# Minibinder substitutions against a mycobacterial OpcA/G6PD domain-containing protein

The binder covered a surface of helices and loops on an OpcA/G6PD domain-containing protein from Mycobacterium, where exposed leucines lay among charged side chains. The starting design, 68 residues long, met this surface with its first helix, the edge of its sheet and its C-terminal tail.

Target: LAAIKSRLPGYTAGDTDLAWARITYWRALLTSAVDLTPHEPIESALVSGLGTEPALDVLAGWLASRIDGPVRRAVGELKIELVRKSETIVLSRPQEGRTATLSRTARPDALLPLARRETGECLAEDLRRLDPDEIYQSALEGIEKVQYV

Starting binder: GNEYLIRVIKELSKFVEIESFEIKGDVATLKISNQILILEQKSEDFVDAYVYIDGKLKKKIYIFDEHI

Modelled complex:
Amino acid sequence: LAAIKSRLPGYTAGDTDLAWARITYWRALLTSAVDLTPHEPIESALVSGLGTEPALDVLAGWLASRIDGPVRRAVGELKIELVRKSETIVLSRPQEGRTATLSRTARPDALLPLARRETGECLAEDLRRLDPDEIYQSALEGIEKVQYV
Amino acid sequence: GNEYLIRVIKELSKFVEIESFEIKGDVATLKISNQILILEQKSEDFVDAYVYIDGKLKKKIYIFDEHI
């Protein structure tokens, strides 16, 4: 958390960090999950995991920038919960796992590939993207709206 | 030491071609295509990266490990 806060005052267009590249696939899966029928707005979200993982703070900030409801950040098992009117969608993965579970209210779980990306892979992605990233900037700004519990 | 810096370079080399490099203490300079990447180890588990193209700083990247 402290490292994220220090970057916000000094952020320059085009700056990034490995936290953003590390959550690329998490964001892709969450975006797909929101698109599942019935199409309902997300009323609230929870981002849970290790407390000293800046990528989870950025992920929570990203969610806060995209939904109108509260986003909470908690210490616990690695999971993201998306609450909508008729269901709760949960994307979870063991800390050391390569496979995430997508759980939906009253539906069978789905298993999705979601291995941790190596630091070198994340860095290589960042080297390919030299233009300013408006979505990343929005995610950083969204951290201020996250409710740390 | 500079163990984390060396590990970052080794991991990066799996995904890009590092054409040349030089390590002096906590600072490494890498040539990758048209980019010069300067890596500076700031702590045991934290590296700052500066990406230059044609002598101009284009991007700063904050490098650290996570479990996610």

All structures and outcomes here were computed, and no affinity was measured. Each mutant was made from, and compared with, the best design so far, called the incumbent. Substituted residues belong to the binder, and the partners they touch belong to the target.

## Tyr62→Lys/Phe64→His

On the binder's last strand, Tyr62 lay against target Arg7 and Asp17, and Phe64 against Arg7, Ala19 and Pro54. Predicted affinity rose, and this mutant became the incumbent. Lys62 touched Tyr11 and Asp17 and kept the backbone pairing with Thr16 and Leu18, while His64 hydrogen-bonded to Arg7. Both residues plausibly suited this polar patch, though their contributions could not be separated.

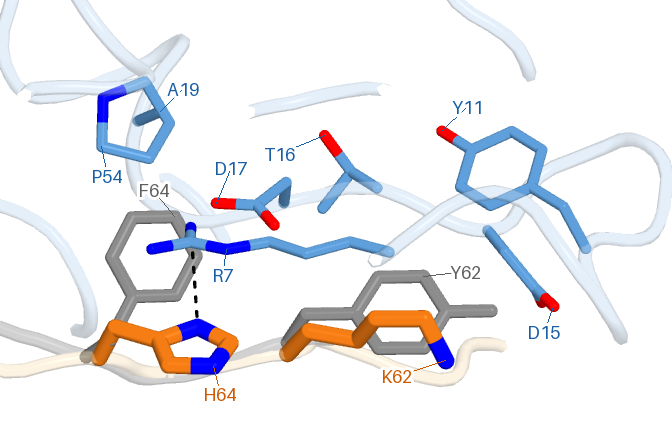
Tyr62→Lys/Phe64→His near target Arg7, Tyr11 and Asp17, with old side chains in gray, new ones in orange and target residues in blue. These views use one predicted model apiece and draw its polar contacts as dashes; the discussion ignores those that don't recur across predictions.

## Leu37→Phe/Lys62→His

Leu37, in the sheet, touched target Leu127, and Lys62 touched Tyr11 and Asp17. The mutant was a poorer predicted binder. Phe37 still reached Leu127 and His62 added a hydrogen bond to Asp15, but binder Gln35 and Val51 lost hold of Leu127. The ring may have disturbed its neighbors, or the weaker positive charge at 62 may have mattered.

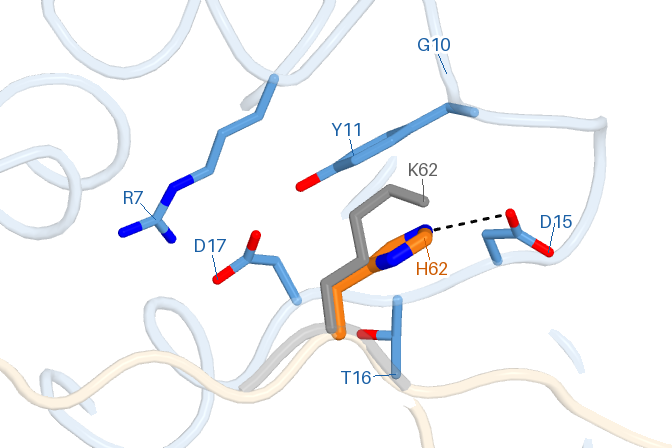
Lys62→His beside target Tyr11, Asp15 and Asp17.

## Ile63→Leu/Glu66→Leu

Ile63 rested on target Leu18 and Leu123, while Glu66, in the tail, formed salt bridges with Arg7 and Arg22. Predicted affinity fell sharply. Leu63 kept the same partners, and Leu66 lay against Ala19, Arg22, Glu53 and Pro54. Losing the salt bridges was a likely cost, although the binder's helix also gave up contacts.

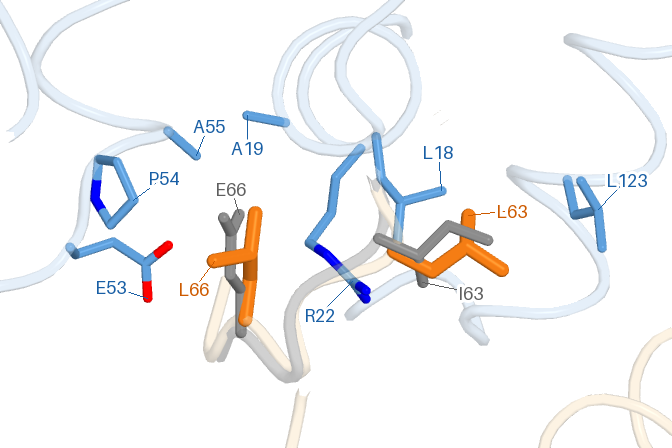
Ile63→Leu/Glu66→Leu among target Leu18, Arg22, Glu53 and Leu123.

## Tyr4→Met/Lys62→Ala

Tyr4, in the helix, only grazed target Arg22 and Thr119, whereas Lys62 lay along Tyr11 and Asp17. This pair lowered predicted affinity. Met4 found no lasting partner, and Ala62 kept the backbone pairing but missed Tyr11. Lysine's reach and its charge beside Asp17 were probably useful.

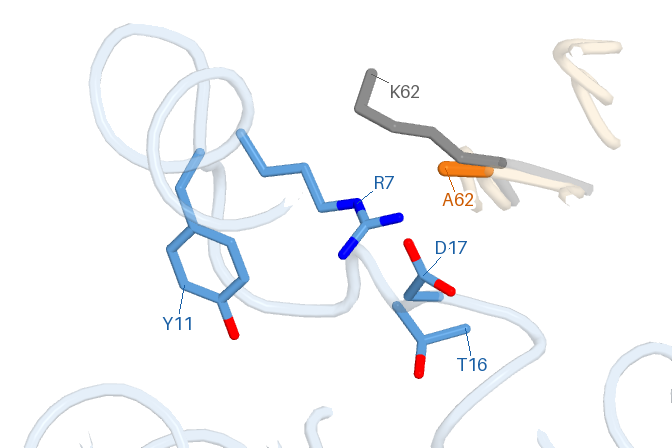
Lys62→Ala near target Tyr11, Thr16 and Asp17.

## Phe15→Lys/Asp65→Lys

Phe15, in the helix, covered target Gly120 and Glu121, and Asp65, in the tail, formed a salt bridge with Arg116. The result was a poorer predicted binder. Lys15 touched only Glu121, Lys65 merely brushed Arg22, and binder Lys14 lost its salt bridge to Glu118. Losing either the ring or the ion pairs could explain the decline.

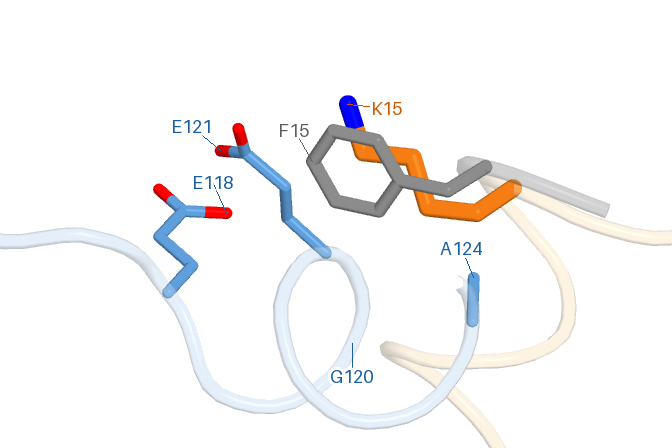
Phe15→Lys beside target Glu118, Gly120 and Glu121.

## Glu11→Leu/Lys59→Met

Glu11, in the helix, hydrogen-bonded to the backbone of target Thr119 and Gly120. Lys59, on the last strand, did likewise with Asp126 and Arg129 and touched Thr16 and Leu130. Predicted affinity fell a long way. Leu11 touched only Thr119, and Met59 only Leu130. These nonpolar side chains could not replace the hydrogen bonds, which probably anchored both ends of the target helix.

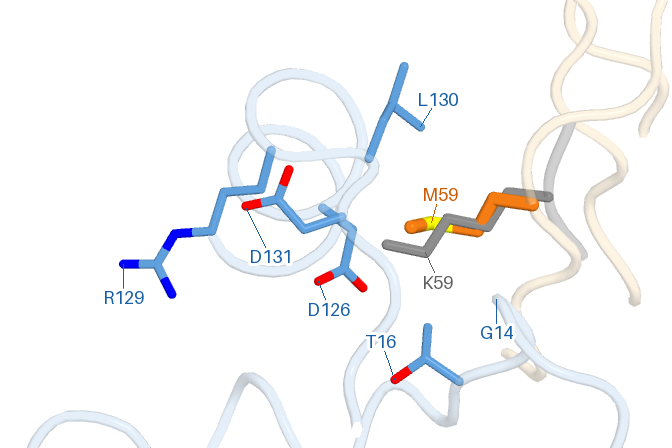
Lys59→Met near target Thr16, Asp126, Arg129 and Leu130.

## Phe15→Tyr/His64→Phe

Phe15 sat over target Gly120 and Glu121, and His64 hydrogen-bonded to Arg7. Together the substitutions reduced predicted affinity. Tyr15 added a hydrogen bond to Glu118 and contact with Ala124, while Phe64 touched Arg7 without bonding to it. The loss at 64 may have outweighed any gain at 15.

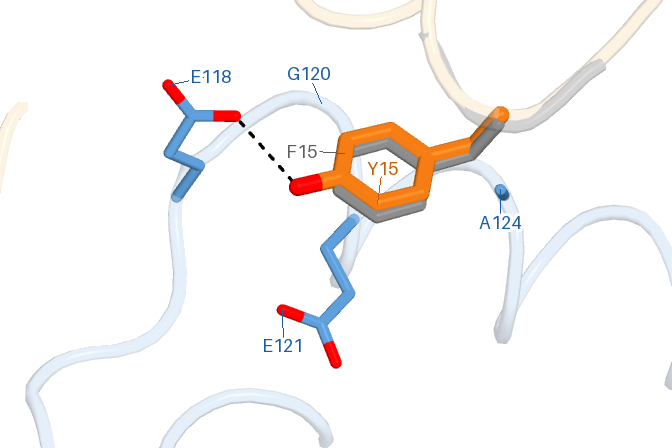
Phe15→Tyr with target Glu118, Gly120, Glu121 and Ala124.

## Phe15→Tyr/Gln35→Leu

Phe15 again started on target Gly120 and Glu121, while Gln35, in the sheet, hydrogen-bonded to the backbone of Leu127. The mutant was a better predicted binder and became the incumbent. Tyr15 bonded to Glu118 and reached Ala124, and Leu35 made nonpolar contact with Leu127. Tyr15 had made the same contacts in the previous mutant, so the difference probably came from adding Leu35, keeping His64, or both.

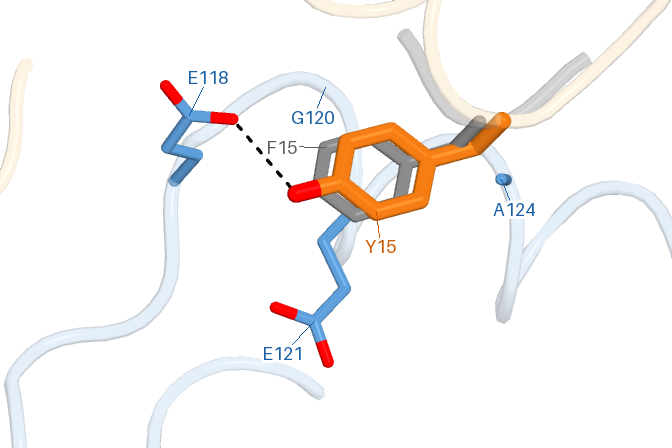
Phe15→Tyr against target Glu118, Gly120, Glu121 and Ala124.

## Lys14→Arg/Tyr15→Ser

In the helix, Lys14 formed a salt bridge with target Glu118, while Tyr15 bonded to Glu118 and covered Gly120, Glu121 and Ala124. Predicted affinity fell. Arg14 preserved the salt bridge, but Ser15 scarcely reached the target. Serine was probably too small to stand in for the ring.

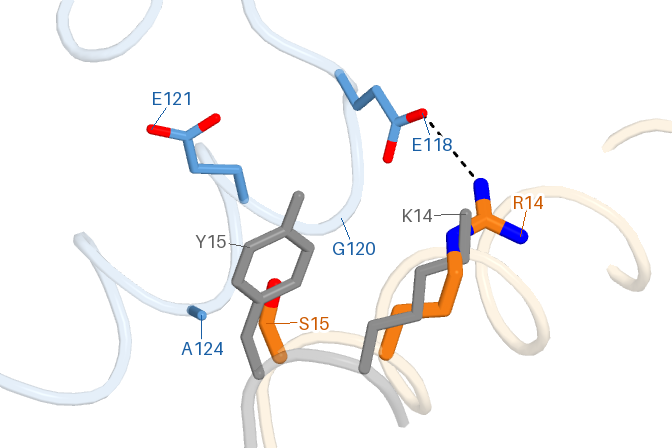
Lys14→Arg/Tyr15→Ser near target Glu118, Gly120, Glu121 and Ala124.

## Lys58→Gln/Glu66→Trp

Lys58, on the last strand, only skimmed target Leu130, and Glu66 formed a salt bridge with Arg22. This was a much poorer predicted binder. Gln58 settled against Leu130, but Trp66 made only glancing contact with Arg22 and Glu53. As with Leu66, losing the acid beside Arg22 was a likely cause.

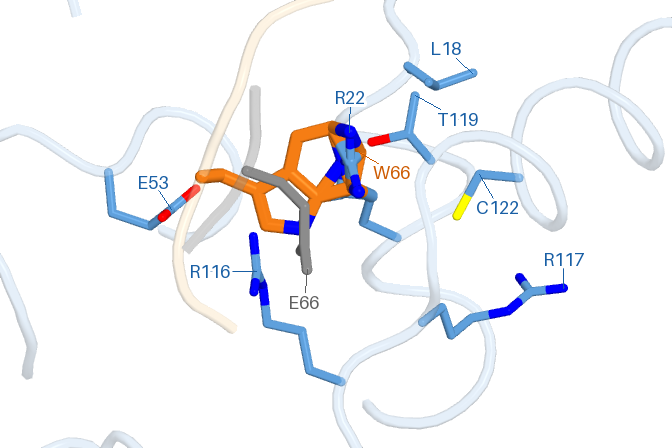
Glu66→Trp near target Arg22, Glu53 and Arg116.

## Leu37→Trp/Glu66→Asp

Leu37 touched target Leu127, and Glu66 paired with Arg22. A large fall in predicted affinity followed. Trp37 reached Leu123 and Leu127, while Asp66 formed salt bridges with Arg22 and Arg116 but sat near the like-charged Glu53. Binder Leu12 lost contact with Ala124 and Leu127, perhaps crowded by the tryptophan. Keeping an acid at 66 was not enough, and the contacts did not establish which substitution was responsible.

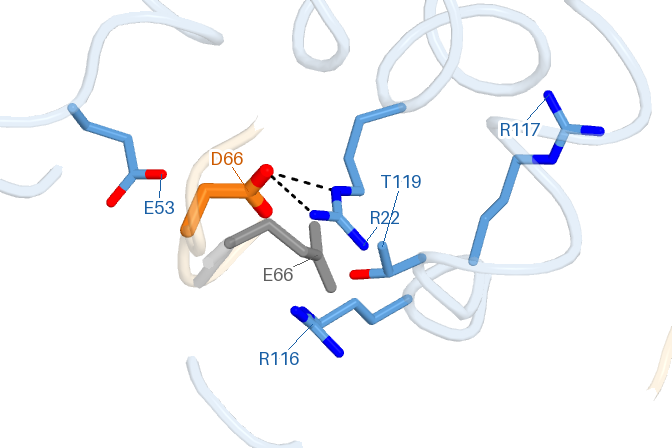
Glu66→Asp among target Arg22, Glu53 and Arg116.

## Leu35→Val/Lys62→Glu

Leu35 rested on target Leu127, and Lys62 on Tyr11 and Asp17. Predicted affinity dropped steeply. Val35 had no steady partner, and Glu62 gained a salt bridge to Arg7 but put a negative charge beside Asp17. Both the shorter reach and the repulsion may have hurt.

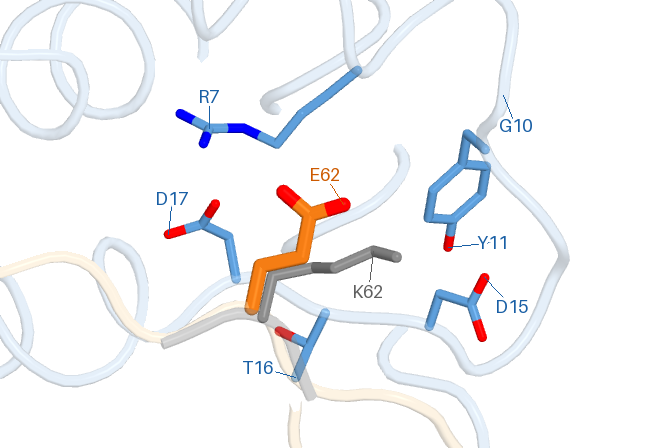
Lys62→Glu near target Arg7, Tyr11 and Asp17.

## Lys62→Ser/Ile68→Ala

Lys62 touched target Tyr11 and Asp17, while the terminal Ile68 nestled among Trp26, Glu53, Ala55 and Leu56. Shortening both gave a poorer predicted binder. Ser62 kept the backbone pairing but lost Tyr11, and Ala68 touched only Glu53. Reduced nonpolar contact at either site could account for this.

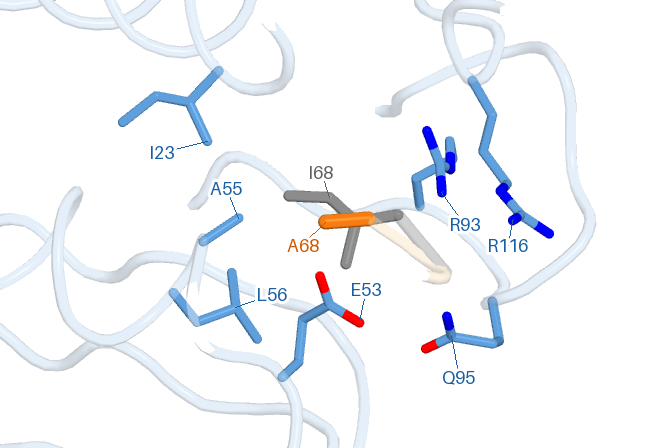
Ile68→Ala beside target Glu53, Ala55 and Leu56.

## Tyr4→His/Glu11→Arg

Tyr4 lay at the fringe of target Arg22 and Thr119, and Glu11 bonded to the backbone of Thr119 and Gly120 despite the nearby Glu118. Predicted affinity was far lower. His4 made no lasting contact, and Arg11 touched Thr119 without those hydrogen bonds. Accepting bonds from the backbone apparently mattered more than relieving the like-charge pairing with Glu118.

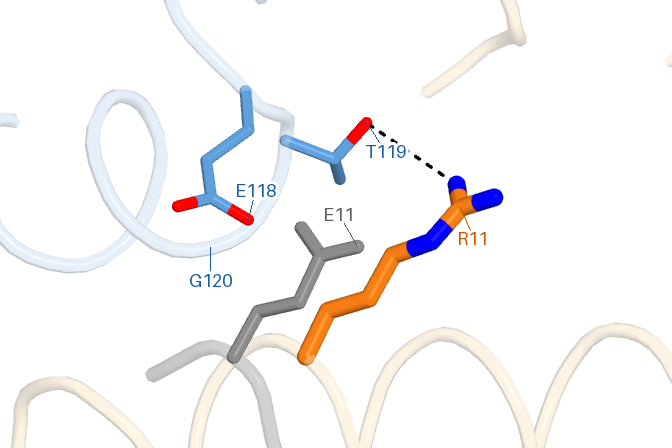
Glu11→Arg at target Glu118, Thr119 and Gly120.

## Lys14→Ile/Ile68→Arg

Lys14 paired with target Glu118, and Ile68 occupied the patch formed by Trp26, Glu53, Ala55 and Leu56. The mutant proved a far poorer predicted binder. Ile14 lost steady contact with the target, and Arg68 left the patch, only brushing Glu96. The lost salt bridge and the vacated, largely nonpolar site probably both contributed.

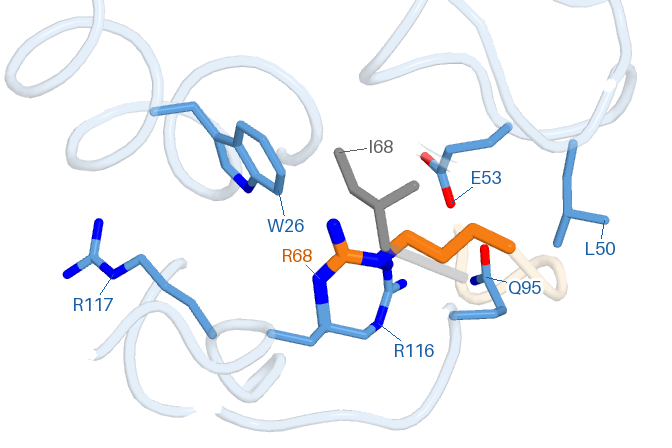
Ile68→Arg near target Trp26, Glu53 and Gln95, with the old binder laid onto the new pose.

## Glu11→Asp/Lys58→Arg

Glu11 bonded to the backbone of target Thr119 and Gly120, while Lys58 hardly reached Leu130. Predicted affinity fell with this pair. Arg58 remained peripheral, and Asp11 stayed near the like-charged Glu118 but lost the hydrogen bonds. Aspartate was probably too short to make them.

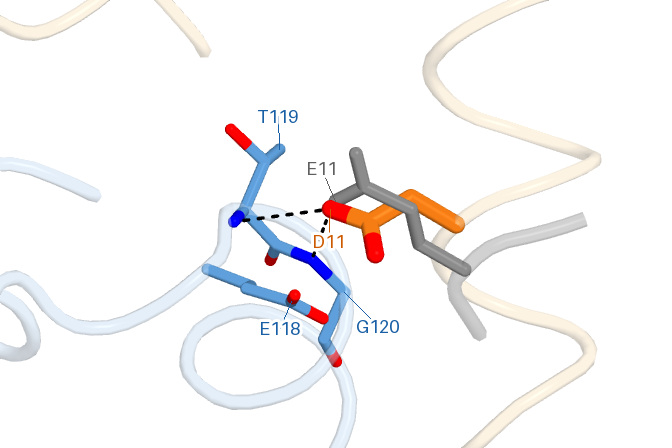
Glu11→Asp beside target Glu118, Thr119 and Gly120.

## The resulting design

The best design carried Phe15→Tyr/Gln35→Leu/Tyr62→Lys/Phe64→His. It was a much better predicted binder than the start, with a confidently modelled interface.

Final binder: GNEYLIRVIKELSKYVEIESFEIKGDVATLKISNLILILEQKSEDFVDAYVYIDGKLKKKIKIHDEHI

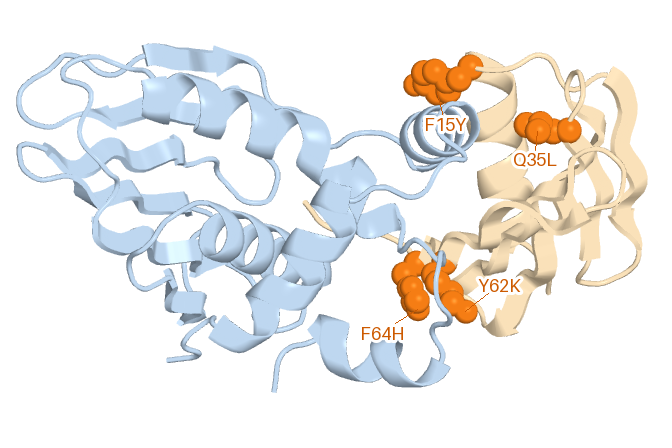
The final complex, with the target in pale blue, the binder in pale orange and side chains that differ from the start as orange spheres.

## What the predictions favored

Because substitutions came in pairs, preferences at single positions remained inferences.

In the binder's helix, the predictions favored glutamate at 11, long enough to bond to the backbone of target Thr119 and Gly120, a positive residue at 14 for Glu118, and an aromatic ring at 15. Binder Leu12, Leu35, Leu37, Val51, Ile53, Ile61 and Ile63 supplied aliphatic cover for target Leu18, Leu123, Leu127 and Leu130.

Along the last strand, binder residues 60 and 62 paired with the target backbone at Thr16 and Leu18. The favored side chains were lysine at 59 for the backbone of target Asp126 and Arg129, lysine at 62 beside Tyr11 and Asp17, and histidine at 64 for Arg7. The tail did best with glutamate at 66 facing target Arg22 and isoleucine at 68 against Trp26 and Leu56.

The changes to avoid, on these predictions, were aromatic bulk at binder position 37, an acid at 62, shorter side chains at 11, 15, 35, 62 or 68, arginine at 11 or 68, and nonpolar replacements for the charged residues at 11, 14, 59 and 66.